The target was a MarR-family transcriptional regulator from Alphaproteobacteria, with this sequence: MPYRLATASAAVSRLIARAYEDRFGLTIPQWRLMSVLAEGPLTQHTAVTRTAMDKVRVSRAAQELVVRRLVARTTVRSDRRSHTLELTAAGRRLFAEIAPLALAYEATLLAGLAPSEVATFKRLLDHLETAAIQLAGGETISPP

Its binding site lay along a helix and the loop that followed it. The starting binder was a nanobody: EVQLVESGGGLVQAGGSLRLSCVASGIILEDNILAWYRQPPGNERDWVATIALDLTRYADSVKGRFTVSRDNAKNTLYLQMNSLEPEDTATYYCWDQDNDIWGQGTLVTVSS

This is the structural model for those sequences.
Amino acid sequence: MPYRLATASAAVSRLIARAYEDRFGLTIPQWRLMSVLAEGPLTQHTAVTRTAMDKVRVSRAAQELVVRRLVARTTVRSDRRSHTLELTAAGRRLFAEIAPLALAYEATLLAGLAPSEVATFKRLLDHLETAAIQLAGGETISPP
Amino acid sequence: EVQLVESGGGLVQAGGSLRLSCVASGIILEDNILAWYRQPPGNERDWVATIALDLTRYADSVKGRFTVSRDNAKNTLYLQMNSLEPEDTATYYCWDQDNDIWGQGTLVTVSS
């Protein structure tokens, strides 16, 4: 199972990356981080959880996006080791330009599957992730 | 009013070709996810092809024989069907996934 999840995730990620790599110069980690921030500001800790990337990859992607002025980072007043990440206005505009392209790749990937099949697939992925986290003792660790 | 209208169906002999059209009114198709489905007599509706931006994907049963395309200037989705077989006999529907709107269908009959 883990090998099949890893290979499937890699194939999907490479396909969708065609929406943003060559034309916009974004890497997969950078796009994942922008995607979770599109819904609003997040702490770096929450971003690690939501992107399914380790802390080092999130930190690197965040710094690269800050250099490009697509993400803003501020230190949390109650915890100086914590940072809040947020898309800048330029970051939001870039996300809005790329998102339709990424959705087009997703739609062609899912073409021909019934809506119930897609919903079931999402529920099964959620079940597997939740069970793995619970068995690991409840600590939040990004899955591979 | 928002409508999708298919045309171009008819009777054709096996090995022949047809081109189906789906003309939209009341909406713009240009950036939408669009698909063709078909319903063979006495069977459920089956996916045929999808187009999203410049990306296309086909059911295995039609791959290499059918081509989906669109003409944004005419607000029209096309399905070019080549090397038709009797098993392609069905009512063909276009679908705008973004708006969840179906056309009324056009009948294609492929005779032996």

Residues were numbered sequentially along each chain, not by an antibody scheme. The nanobody met the target between Leu101 and Gly112, mainly through CDR2, with help from Ile33 in CDR1 and Trp47 in the framework. All structures and binding effects were computed rather than measured, and could be mistaken. Each variant was built from and compared with the template, the best design up to that point.

Variant 1 carried p.Arg57Ala in CDR2. The arginine had rested against target Thr108 and hydrogen-bonded to the backbone of Thr108, Leu109 and Ala111. The modelled interface deteriorated, and no reliable pose emerged. Alanine, with no side-chain donor, presumably could not replace those bonds.

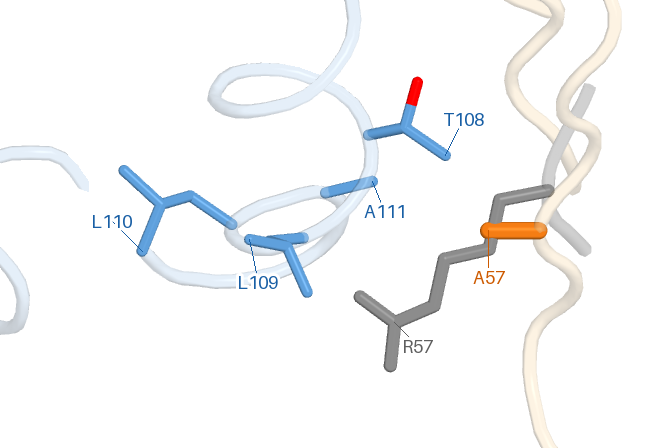
Binder p.Arg57Ala is shown with the old side chain in gray, the new one in orange, and target Thr108 to Ala111 in blue. These views use one predicted model apiece and draw its polar contacts as dashes; only those that persist from model to model count as bonds in the text.

Variant 2 introduced p.Ile33Ala in CDR1, where isoleucine had packed against target Ala107. It was predicted to bind much more weakly. Its placement was uncertain, but a lone methyl group probably fell short of the helix.

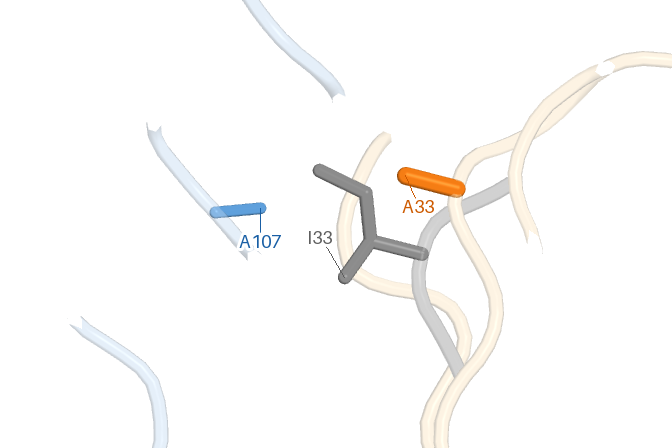
Binder p.Ile33Ala is shown beside target Ala107.

In variant 3, p.Arg57Lys exchanged the arginine bonded to the target's helix end for another long, positive residue. The modelled interface improved, and this variant became the template. Lys57 still packed against Thr108 and bonded to the backbone of Leu109 and Ala111, though not that of Thr108. Elsewhere, binder Asp54 gained a salt bridge to target Arg18 and a hydrogen bond to Tyr105, while binder Leu55 lost contact with target Ala104. Exposed carbonyls at a helix's C-terminus suit a positive donor, and lysine may have satisfied them while letting CDR2 settle more favorably.

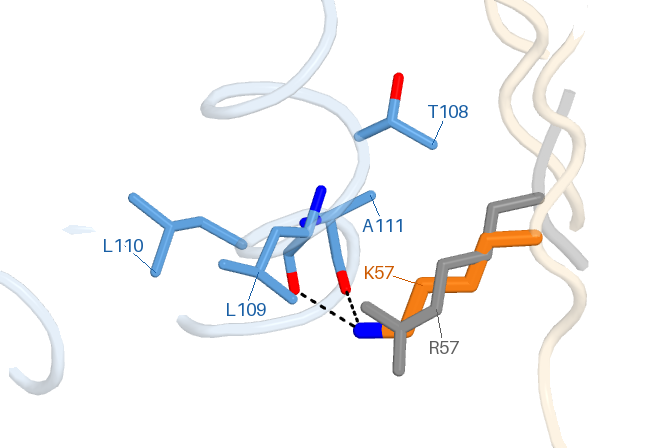
Binder p.Arg57Lys is shown with target Thr108 to Ala111.

Variant 4 combined p.Asn32His in CDR1 with p.Thr56Ile and p.Lys57Ala in CDR2. Asn32 had made no consistent contact, Thr56 had grazed target Thr108, and Lys57 had held the helix end. The combination was far inferior by the score and gave no dependable pose. Loss of the lysine's hydrogen bonds was a plausible cause, although the substitutions could not be judged separately.

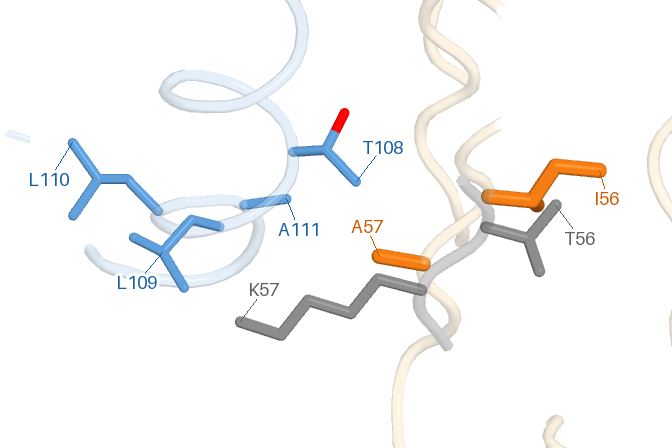
Binder p.Lys57Ala and p.Thr56Ile are shown with target Thr108 to Ala111.

Variant 5 placed p.Thr50Asp in CDR2, at a threonine that had lain against target Ala111. This was predicted to destabilize the complex greatly. The new contacts could not be established, but a carboxylate pressed against alanine would likely shed water without finding a compensating partner.

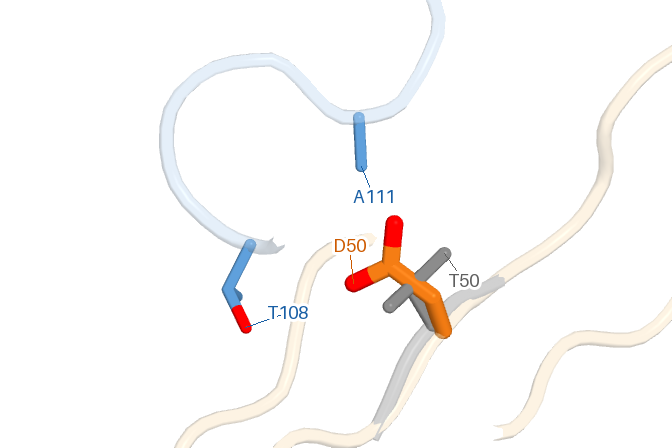
Binder p.Thr50Asp is overlaid on the template's pose near target Thr108 and Ala111.

In variant 6, p.Leu55Glu replaced a CDR2 leucine nestled among target Leu15, Tyr105 and Thr108. The modelled interface deteriorated sharply, leaving the binder's position unresolved. This largely nonpolar patch probably tolerated a charge poorly.

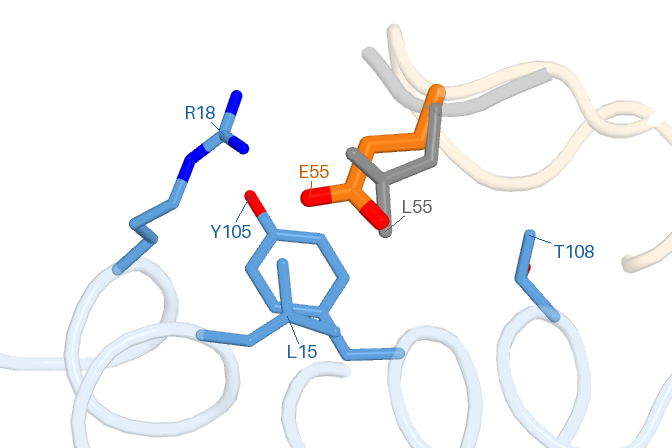
Binder p.Leu55Glu is overlaid on the template's pose with target Leu15, Arg18, Tyr105 and Thr108.

Variant 7 carried p.Ile33Val, trimming a CDR1 residue that in the template touched target Ala104 and Ala107. It was predicted to bind more tightly and became the template, retaining Lys57. Valine kept both contacts, and binder Thr50 gained packing against target Thr108. Unlike alanine, valine apparently retained enough bulk to cover the helix, while its smaller size relative to isoleucine may have eased the fit.

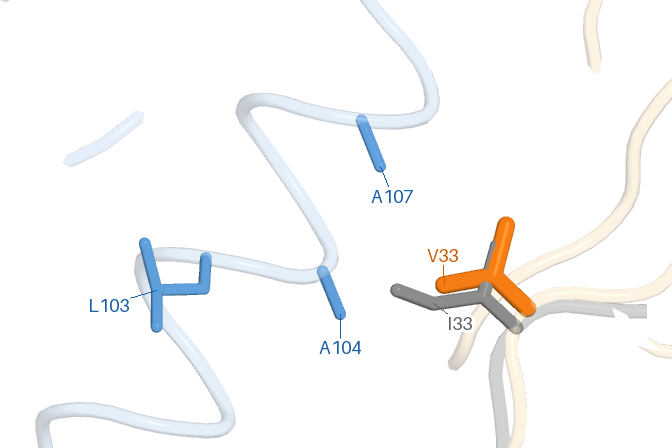
Binder p.Ile33Val is shown with target Leu103, Ala104 and Ala107.

Variant 8 introduced p.Leu53Ser in CDR2, where leucine had covered target Leu101, Ala104 and Tyr105. It was inferior by the score. Serine only brushed Leu101 and Tyr105, and binder Asp54 also lost its packing against Tyr105. The small polar side chain seemingly left this hydrophobic surface poorly covered.

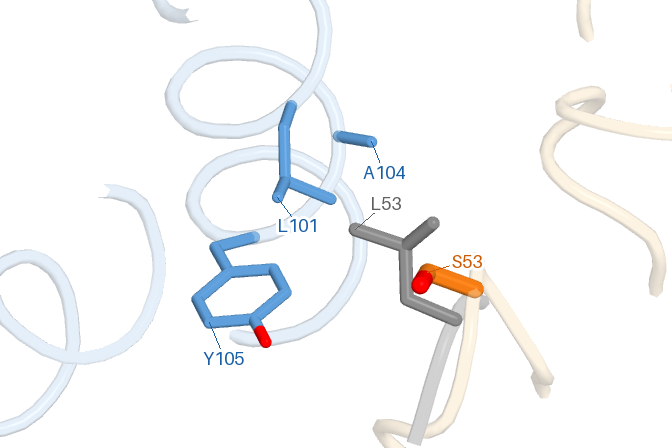
Binder p.Leu53Ser is shown with target Leu101, Ala104 and Tyr105.

Variant 9 joined p.Thr50Val, p.Leu55Val and p.Lys57Trp. All three original residues had touched target Thr108, with Thr50 also reaching Ala111, Leu55 reaching Leu15 and Tyr105, and Lys57 bonding to the target backbone. Predicted binding was much weaker, with no trustworthy pose. Bulky, uncharged tryptophan may have suited the helix end poorly, but its effect was not isolated.

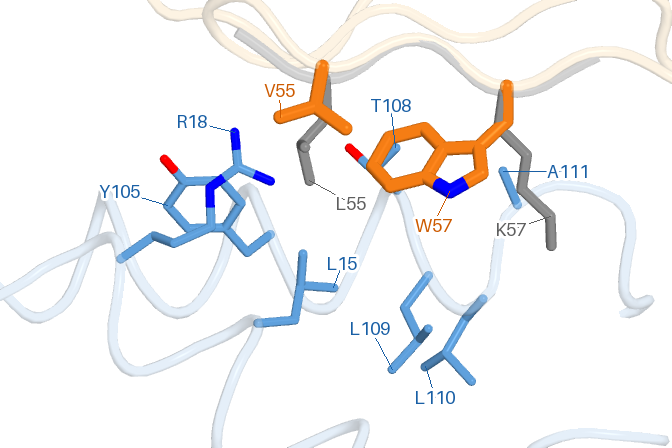
Binder p.Lys57Trp and p.Leu55Val are overlaid on the template's pose near target Leu15, Tyr105 and Thr108 to Ala111.

Variant 10 made p.Lys57Ala alone, removing the side chain that packed against target Thr108 and bonded to Leu109 and Ala111. The modelled interface deteriorated greatly. Alanine made only glancing contact with Thr108 and Ala111, and the hydrogen bonds were gone. Together with variants 1 and 3, this suggested a need for a long, positive donor here.

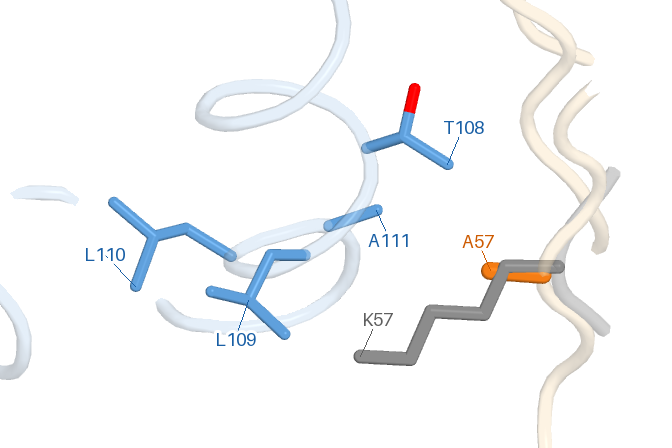
Binder p.Lys57Ala is shown with target Thr108 to Ala111.

In variant 11, p.Gln97Met altered a CDR3 residue that had scarcely reached target Ala107. The substitution was predicted to destabilize the complex. Methionine did pack against Ala107, so the contacts did not explain the result.

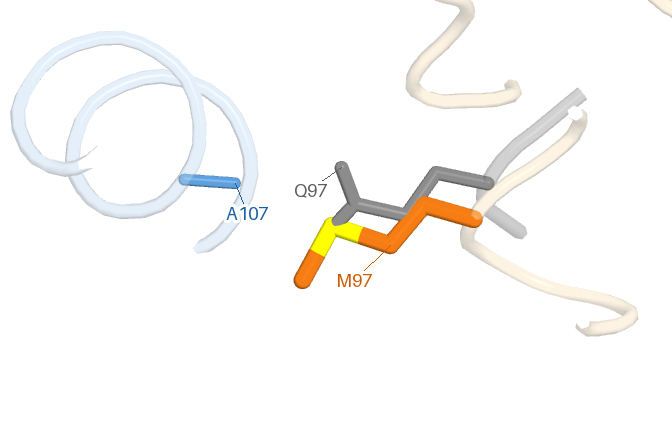
Binder p.Gln97Met is shown beside target Ala107.

Variant 12 combined p.Leu55Val and p.Thr56Ala in CDR2 with p.Asp98Asn in CDR3. Leu55 had contacted target Leu15, Tyr105 and Thr108, whereas the other two had no persistent partner. The variant was far superior by the score, and all three substitutions entered the template. Val55 kept Tyr105 and Thr108 but lost Leu15, and neither Ala56 nor Asn98 made steady contact. These contacts did not account for the gain, and no single substitution could be credited. The result did show that Val55, also present in variant 9, could be accommodated.

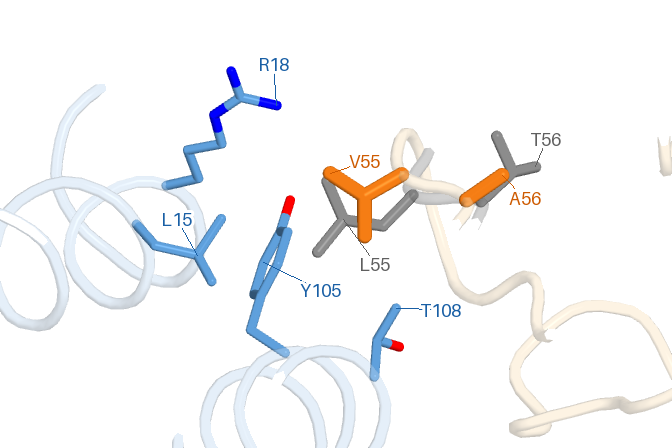
Binder p.Leu55Val and p.Thr56Ala are shown with target Leu15, Arg18, Tyr105 and Thr108.

Variant 13 carried p.Ala52Val and p.Asp54Gly in CDR2, together with p.Gln97Met. Ala52 had sat against target Ala104, Asp54 had engaged Arg18 and Tyr105, and Gln97 had skimmed Ala107. It was predicted to bind far more weakly and could not be placed reliably. Glycine could not form the salt bridge, valine may have crowded the helix, and methionine had already been unfavorable alone, so any of them might have contributed.

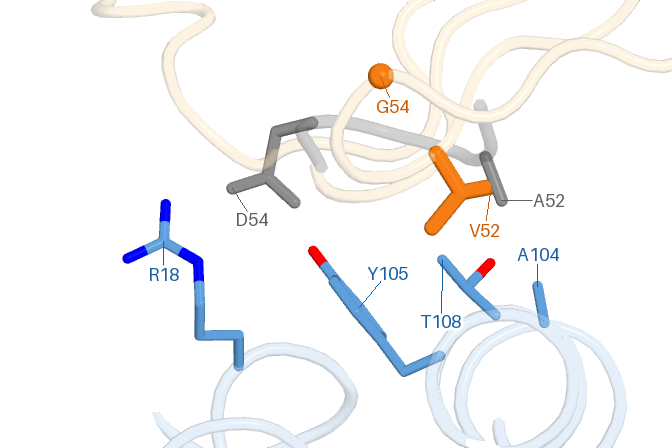
Binder p.Ala52Val and p.Asp54Gly are shown with target Arg18, Ala104, Tyr105 and Thr108.

Variant 14 introduced p.Ala52Arg at the small residue facing target Ala104. The modelled interface deteriorated severely. No convincing pose was found, probably because a long, charged side chain could not fit where a methyl group had met the helix.

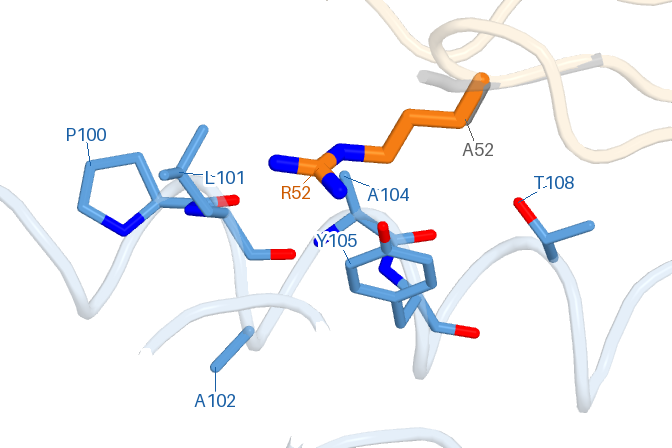
Binder p.Ala52Arg is overlaid on the template's pose near target Leu101, Ala104, Tyr105 and Thr108.

Variant 15 brought together p.Thr50Asn, p.Ala52His and p.Asp54Trp. Thr50 had touched target Thr108 and Ala111, Ala52 had met Ala104, and Asp54 had bonded to Arg18 and Tyr105. The set was predicted to destabilize the complex greatly, and its pose remained uncertain. Crowding and loss of the salt bridge were likely causes but could not be disentangled.

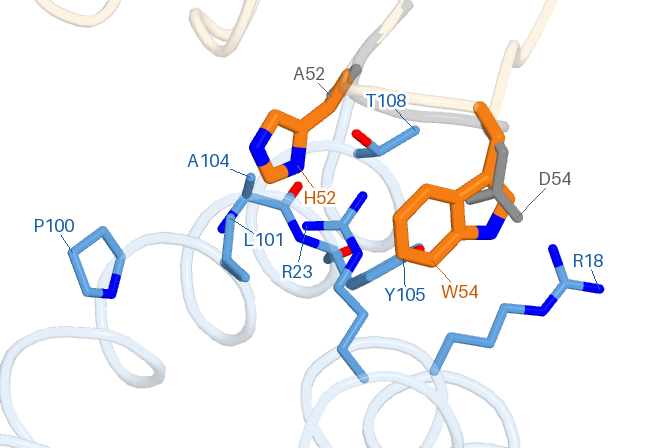
Binder p.Asp54Trp and p.Ala52His are overlaid on the template's pose near target Arg18, Leu101, Ala104 and Tyr105.

The best design was variant 12, carrying p.Ile33Val, p.Leu55Val, p.Thr56Ala, p.Arg57Lys and p.Asp98Asn. It was far superior to the starting nanobody by the score, although its interface was predicted with only moderate confidence. Its sequence was: EVQLVESGGGLVQAGGSLRLSCVASGIILEDNVLAWYRQPPGNERDWVATIALDVAKYADSVKGRFTVSRDNAKNTLYLQMNSLEPEDTATYYCWDQNNDIWGQGTLVTVSS

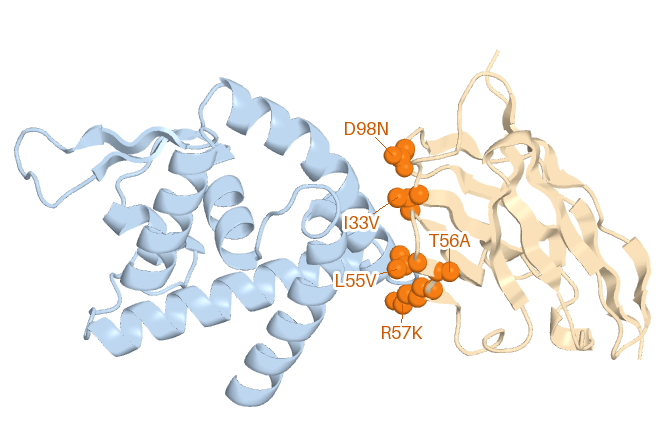
The whole final complex is shown with the target in pale blue, the binder in pale orange, and side chains that differ from the start as orange spheres.

Overall, the predictions favored a binder that laid compact side chains along the target helix and secured them with charged CDR2 residues. Lysine at binder position 57 suited the backbone of target Leu109 and Ala111, while Asp54 paired with target Arg18 and Tyr105, although it was never substituted alone. The favored packing came from valine at 33, a small residue at 52, leucine at 53, a nonpolar residue at 55 and uncharged threonine at 50. Binder Trp47 covered the target's loop but went untested. The predictions disfavored cutting 33 or 57 back to alanine, making 53 small and polar, placing acids at 50 or 55, and putting a large, charged side chain at 52.